# Minibinder variants against an Rrf2 family transcriptional regulator

The target was an Rrf2 family transcriptional regulator from the Bacteroidota/Chlorobiota group.

Target sequence: MFQFSKKVEYALIAIRHMTVGHRGQIYTTKEISDKYQLPYELLAKIMQKLVKQHFILSYQGVNGGYVLSRNPAEIRVSEVINAIEGKSAVTIVACEAGTPDDCNIHTTCTIKNPLIKLQTNINKVLDELTVLEMFS

Starting binder sequence: DPEVEDIYNYVEDPEVRKEFKKVLKKALKLFKKMGYDDAKDKAKRFLVIVYQEYNLGKFLSERKGGSGKMSAKEFKKLVKKKWPSILAEVLQ

The two are predicted to dock like this:
């Protein structure tokens, strides 16, 4: 079963929330956490990762918070996953994940190349899907 | 203004960065002339929306097989084209 981590799910929820508002509107971590019943501390770390990867800008001060800096029509779902997880969106074949010790039979594995092809096609779909398309 | 500095730092092309600075200055002057007490906040919001349009423009260029980059000349055209709609959006 393939599913997003909770971190990726919460990141997508936050981005969607900021997408449906007026452009340039400021949102706080507390506001999003309260509305969607998300763990505050985890969401705060997620928002920091989104700032680092330039999806949102951080406003300082008493009226501070975050503002969406990219148009949802140009944000790829794979970019969000990458920002949160730090690597490819979907990994099926462990030996391609850069962990050689996880695959001891790479020279005789008859299923490795078909699985790599499957993994590539799945990641291509995520590369072509935008946040706007995903939530429309 | 940290959010403004982030925009300037994220814009890799120095000539486009220079145009972003001009956009902020022009928007601020306009909102002050219109008598808004929050002219600075309105100008910052205007700049963020322009930045979103810039990123969208680069994305669409890339998807059509182009460079995925926007020259200062192309950016000036974008700003001129989008100025009335962004202004209306900020004043809502």
């Amino acid at each position: 079963m393939f599913q997003f981590s909770k971190k990726v799910e919460y990141a997508l929820i936050a981005i969607r929330h900021m997408t449906v508002g007026h452009r340039g509107q400021i949102y706080t971590t507390k506001e999003i956490s309260d509305k969607y019943q998300l763990p505050y501390e985890l969401l705060a770390k997620i928002m920091q990762k989104l700032v680092k990867q330039h999806f949102i800008l951080s406003y300082q001060g008493v009226n501070g918070g975050y503002v969406l800096s990219r148009n949802p029509a140009e944000i790829r779902v794979s970019e969000v996953i990458n920002a949160i997880e730090g690597k490819s969106a979907v990994t099926i074949v462990a030996c391609e994940a850069g962990t050689p010790d996880d695959c001891n039979i790479h020279t005789t594995c008859t299923i490795k190349n078909p699985l790599i092809k499957l993994q590539t096609n799945i990641n291509k779909v995520l590369d072509e899907l935008t946040v706007l398309e995903m939530f429309s | 203004d940290p959010e403004v500095e982030d925009i300037y730092n994220y814009v890799e092309d120095p000539e486009v960065r220079k145009e972003f600075k001009k956009v902020l200055k022009k928007a601020l002057k306009l909102f002050k002339k219109m008598g808004y007490d929050d002219a600075k906040d309105k100008a910052k919001r205007f700049l963020v929306i322009v930045y979103q349009e810039y990123n969208l423009g680069k994305f669409l260029s890339e998807r059509k097989g182009g460079s995925g980059k926007m020259s200062a000349k192309e950016f000036k055209k974008l700003v001129k084209k989008k100025w009335p709609s962004i202004l209306a959006e900020v004043l809502q």

All structures and effects on binding come from a prediction model, so they are plausible estimates and not measurements.

## E3F

The E3F mutant, changed in helix 1 of the binder, was predicted to bind better than the starting design. The glutamate had rested against target Y59 alone, whereas the phenylalanine also reached target L57 and V67. These side chains form a largely nonpolar patch, which probably suited an aromatic ring better than a carboxylate.

Elsewhere, binder D41 gained a hydrogen bond to target Y59, binder K44 settled against the same tyrosine, and binder Y51 formed a hydrogen bond to target H54. Binder Y10, Q52 and L56 lost contact with target L57, S69 and E74, respectively. E3F was carried forward.

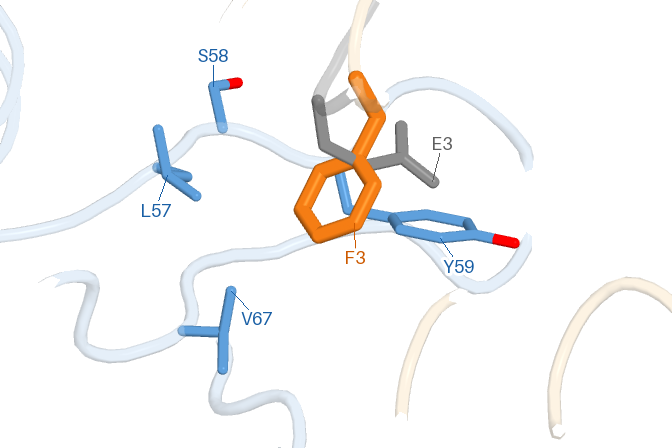
E3F beside target L57, S58, Y59 and V67, with the old side chain in gray, the new one in orange and target residues in blue. The close-ups each come from a single predicted structure, whose polar contacts are dashed; a bond that most other predictions lack is treated as absent in the text.

## E89Y

Predicted affinity decreased sharply with E89Y, in binder helix 4, relative to the E3F design. The glutamate had formed a salt bridge with target R23. Tyrosine still lay against that arginine but had no negative charge to pair with it, and a new hydrogen bond from binder Q52 to target R23 apparently did not compensate. E89 was retained.

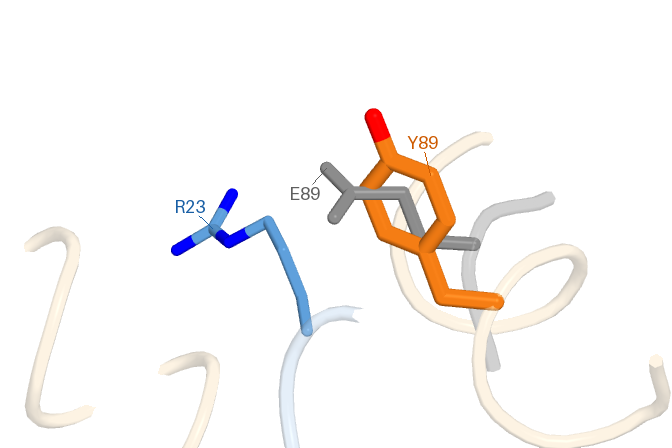
E89Y next to target R23.

## N55Q

N55Q, in binder helix 3, was predicted to be roughly neutral. Asparagine and glutamine both made a hydrogen bond to the backbone of target S69. They end in the same amide group, and the site seemed to accommodate the extra methylene without profiting from it. The change was not adopted.

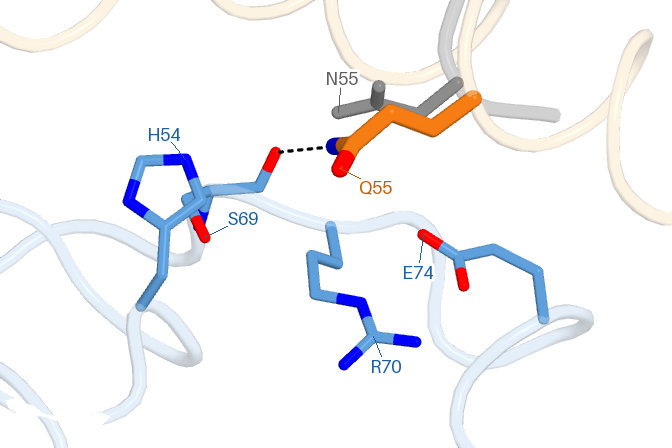
N55Q with target H54, S69, R70 and E74.

## F59L

The calculation strongly disfavored F59L, further along binder helix 3. In the best design so far, the phenylalanine lay against target E74. With leucine, the binder could not be placed reliably on the target, so no new contacts could be described. Leucine is nonpolar but smaller and not flat, which suggested that hydrophobicity alone was insufficient here. F59 stayed.

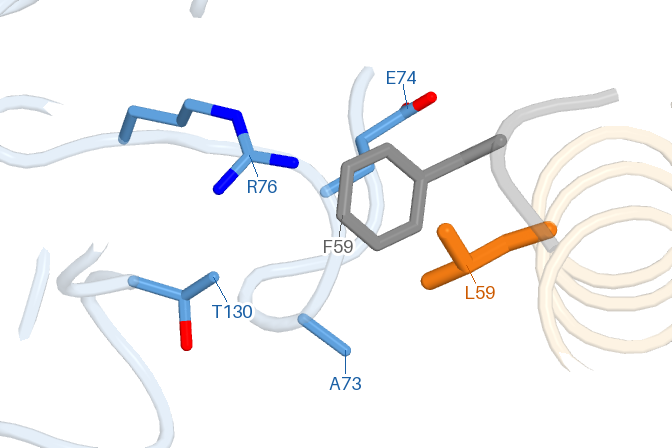
F59L with target A73, E74, R76 and T130.

## F59Q

F59Q was a far poorer predicted binder than the E3F design. The change replaced the ring that met target E74 with a flexible, polar amide, and the model found no convincing arrangement of the complex. Loss of a broad, rigid packing surface could explain this result as well as the leucine one. The mutant was set aside.

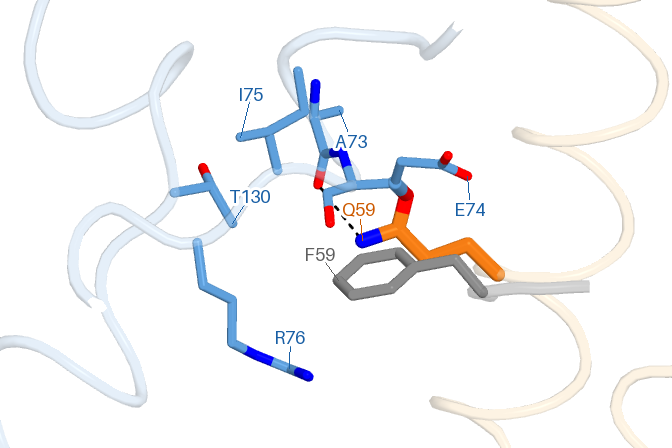
F59Q near target A73, E74, I75, R76 and T130.

## R45D

R45D, in binder helix 3, was predicted to be strongly deleterious. The arginine had donated a hydrogen bond to the backbone of target R23 and leaned on target G24, both in a loop. Aspartate is much shorter and oppositely charged, and its side chain cannot donate such a bond. The mutant's binding geometry was uncertain, so these possible causes could not be separated. R45 was kept.

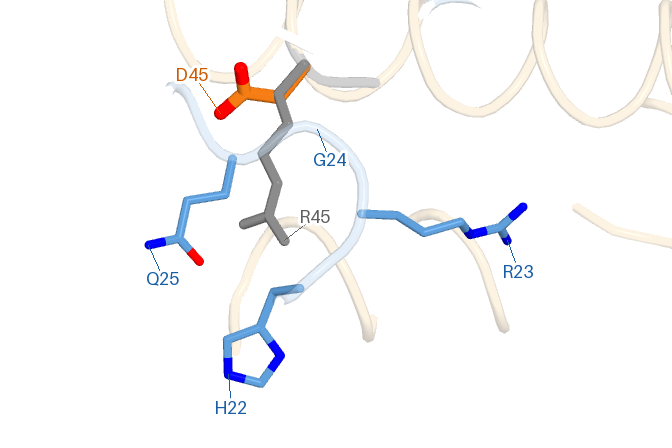
R45D superimposed on the earlier design's pose, with target H22, R23, G24 and Q25.

## F59E

With F59E, the design was predicted to bind much worse. The phenylalanine's contact with target E74 gave way to a complex too uncertain to interpret. A carboxylate might be repelled by that target glutamate, but uncharged leucine and glutamine had also fared badly, so loss of the aromatic ring was the simpler shared explanation. The change was rejected.

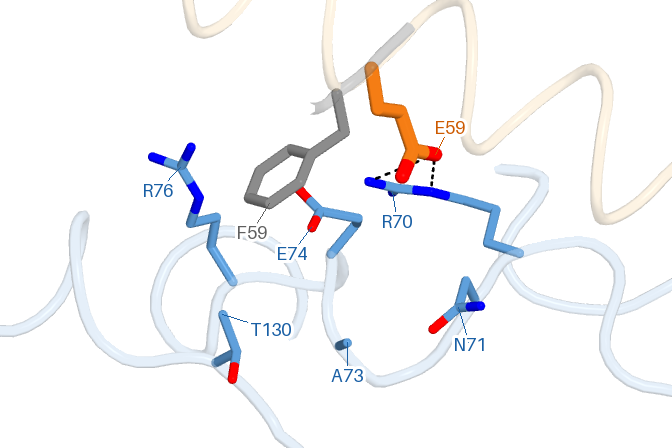
F59E among target R70, N71, A73, E74, R76 and T130.

## R45T

R45T caused a large decrease in predicted affinity. Threonine preserved the contact with target G24 but lost the hydrogen bond to the backbone of target R23. Together with R45D, this suggested that the position needed a donor long enough to reach the loop backbone. The best design so far still carried only E3F.

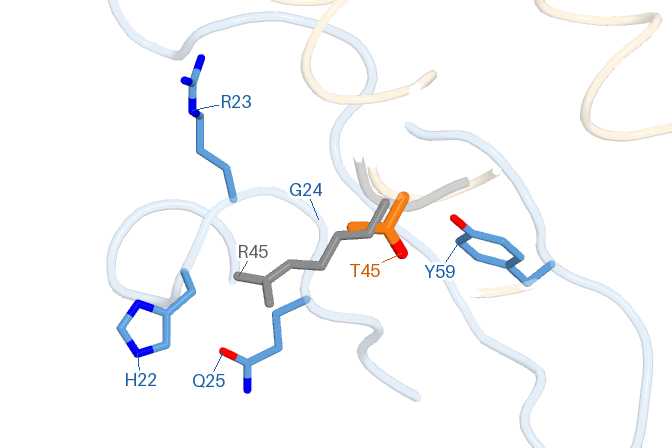
R45T with target H22, R23, G24, Q25 and Y59.

## Y10L

The calculation favored Y10L, in binder helix 1. Leucine sat against target H54, as tyrosine had. Binder Q52 regained its contact with target S69, while binder Y51 lost its hydrogen bond and packing with target H54, and binder N55 lost its hydrogen bond to the backbone of target S69.

A smaller nonpolar side chain may have fitted more easily beside the histidine, but the contacts did not clearly explain the gain. Y10L joined E3F in the best design so far.

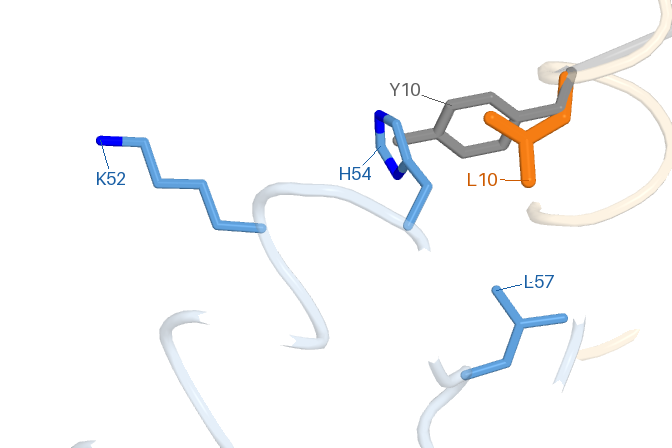
Y10L beside target K52, H54 and L57.

## Y51Q

Y51Q, in binder helix 3, was predicted to bind far worse than the design carrying E3F and Y10L. The tyrosine had packed against target S69, whereas glutamine only grazed target L57 and S69. Neighboring binder Q52 also lost touch with target S69. A flexible, polar side chain probably filled this space poorly, and the change was dropped.

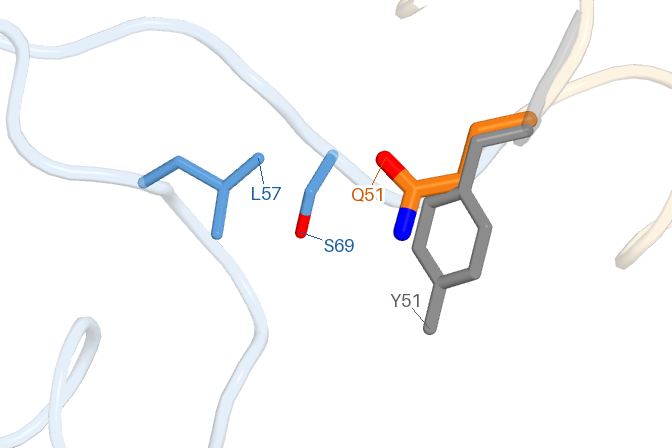
Y51Q with target L57 and S69.

## L56K

Predicted affinity decreased steeply for L56K, also in binder helix 3. Leucine had nestled against target N71, A73 and E74, but lysine made only a glancing contact with E74. Binder Q52 lost its contact with target R70, although binder N55 recovered its hydrogen bond to the backbone of target S69.

Despite the nearby negative charge, this target loop appeared to prefer compact nonpolar packing to a long, positive side chain. L56 was retained.

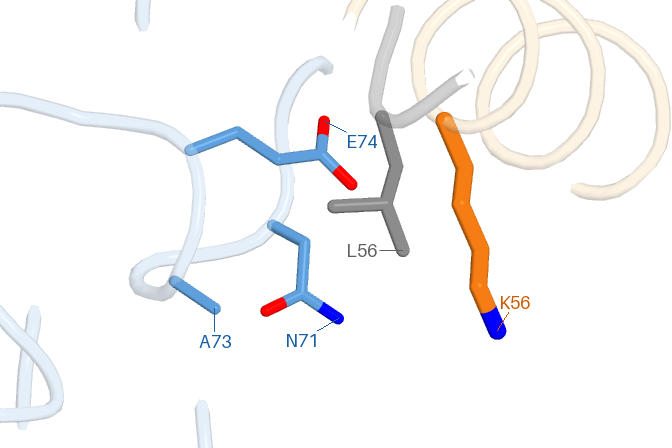
L56K next to target N71, A73 and E74.

## Q52M

The Q52M mutant, altered in the middle of binder helix 3, was a poorer predicted binder. Glutamine had made a hydrogen bond to the backbone of target L68 while touching target S69, R70 and N71. Methionine instead lay against target R23, L68 and S69, and binder L56 lost contact with target N71. Methionine has a similar reach but no amide, so the missing hydrogen bond was a likely cause. Q52 stayed.

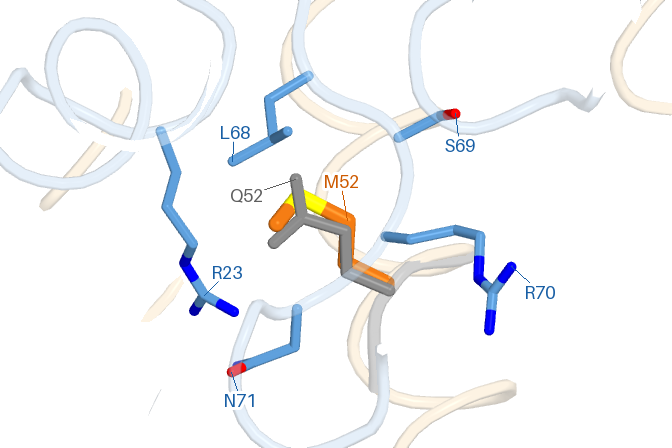
Q52M among target R23, L68, S69, R70 and N71.

## N55A

N55A was predicted to be deleterious. In the best design so far, the asparagine rested on target E74, which alanine scarcely reached. The hydrogen bond to target S69 had already disappeared with Y10L, so reduced packing was the more likely cost. That reading also fitted the neutral result for the longer glutamine. The change was not kept.

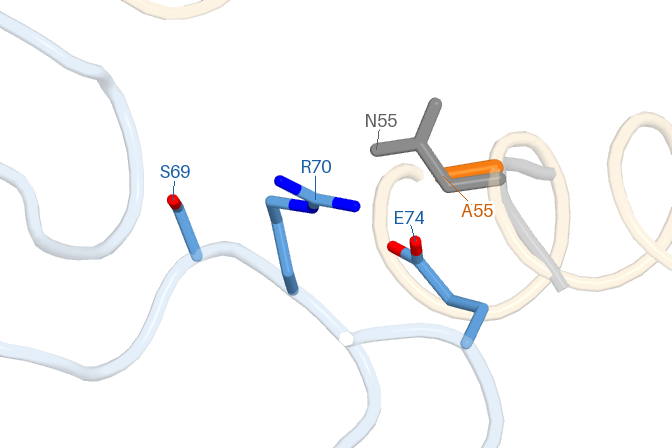
N55A with target S69, R70 and E74.

## Q52Y

Q52Y was heavily disfavored by the calculation. It removed the amide that bonded to the backbone of target L68 and fitted against target S69, R70 and N71, and no dependable bound structure emerged. As with methionine, losing the amide probably mattered, and the bulky ring may also have crowded the site. The glutamine was retained.

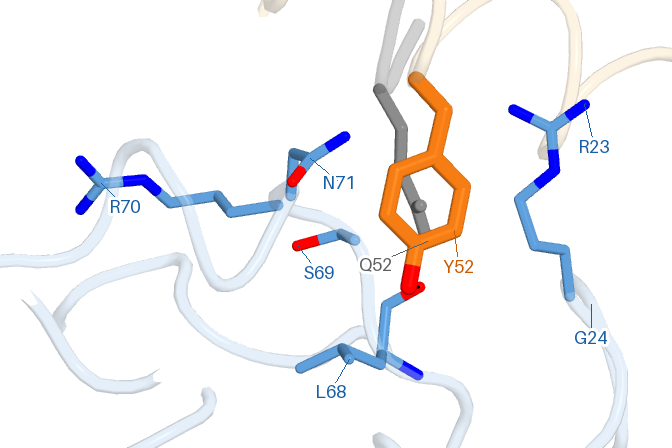
Q52Y near target R23, G24, L68, S69, R70 and N71.

## E89D

E89D was predicted to bind worse than the best design so far. Aspartate kept the salt bridge with target R23, while binder I49 gained a contact with target G24 and binder Q92 gained a hydrogen bond to target H22. These contacts did not account for the decline, though the shorter side chain may have met the arginine with poorer geometry. The penalty was smaller than for E89Y, consistent with a role for the charge. E89 remained.

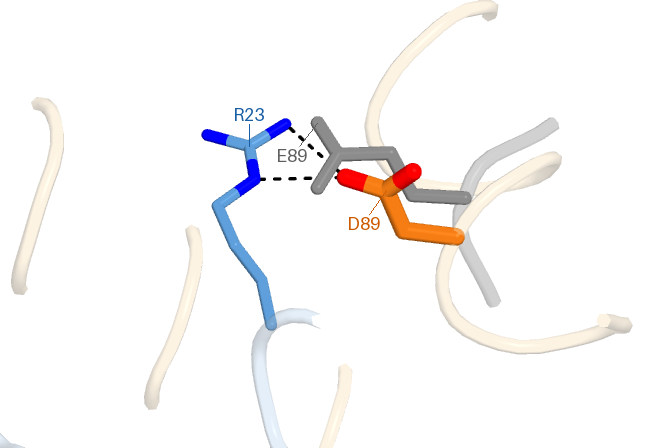
E89D beside target R23.

## K44L

Predicted affinity decreased with K44L, in binder helix 3. Both lysine and leucine lay against target Y59, and the only contact lost was between binder P2 and target Q60. Lysine's flexible chain and positive charge may have suited the tyrosine ring better than a branched side chain did, but the contacts left the cause unclear. The mutant was not carried forward.

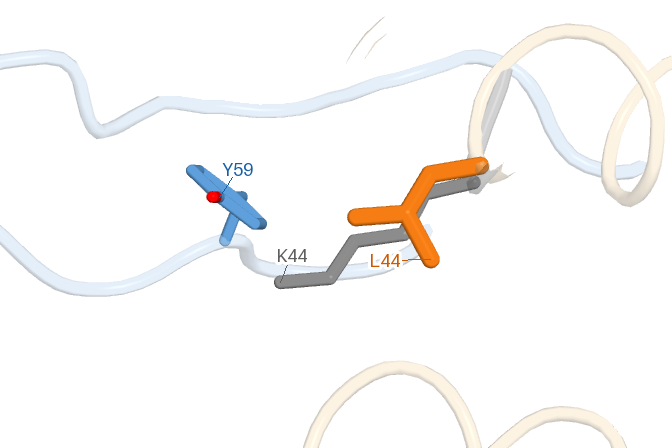
K44L next to target Y59.

## Y51L

Y51L was predicted to be beneficial. Leucine kept the contact that tyrosine had made with target S69. Binder L10 now reached target L57, binder N55 regained its hydrogen bond to the backbone of target S69, and binder Q92 formed a hydrogen bond to target H22. Binder Q52 lost its contact with target S69.

Set against Y51Q, this suggested that the position needed nonpolar bulk but not a ring, and the smaller leucine may have let nearby residues settle closer to the target. The change was kept.

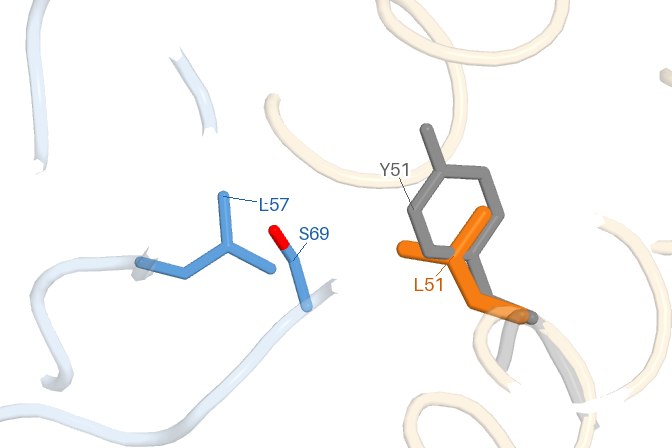
Y51L with target L57 and S69.

## E3F, Y10L and Y51L together

The best design overall carried E3F, Y10L and Y51L. It was predicted to bind far better than the starting design, and its interface was modelled with confidence.

Final binder sequence: DPFVEDIYNLVEDPEVRKEFKKVLKKALKLFKKMGYDDAKDKAKRFLVIVLQEYNLGKFLSERKGGSGKMSAKEFKKLVKKKWPSILAEVLQ

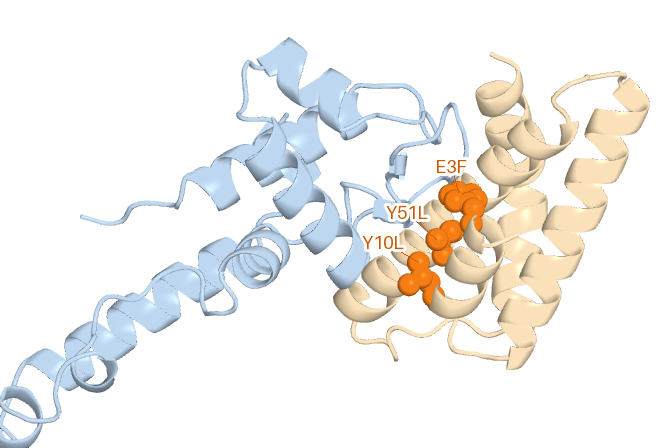
The whole final complex, with the target in pale blue, the binder in pale orange and the side chains changed by E3F, Y10L and Y51L as orange spheres.

## What the predictions favored against this target

The predictions favored nonpolar side chains over the target's strand residues L57, Y59 and V67 and the nearby H54 and S69. On the binder, that meant phenylalanine at position 3 and leucine at positions 10 and 51. Added hydrophobicity did not help everywhere, since lysine was preferred to leucine at binder position 44, against target Y59.

Binder helix 3 carried most of the interface, including hydrogen bonds to the backbone of target loops. The calculation favored the long donor R45 for target R23, the amide of Q52 for target L68, and an amide at position 55, either asparagine or glutamine, near target S69 and E74. Further along the helix, it favored compact, nonpolar L56 against target N71, A73 and E74, and aromatic F59, which met target E74, R76 and T130 in the final design. In binder helix 4, position 89 was best served by a negative charge facing target R23, with glutamate ahead of aspartate.

The binder changes to avoid, judging by the largest predicted losses, were removing the ring at 59, shortening the arginine at 45, putting a bulky ring at 52, placing a polar or charged residue at 51 or 56, and giving up the salt bridge at 89. Methionine at 52 and alanine at 55 carried smaller but clear predicted costs.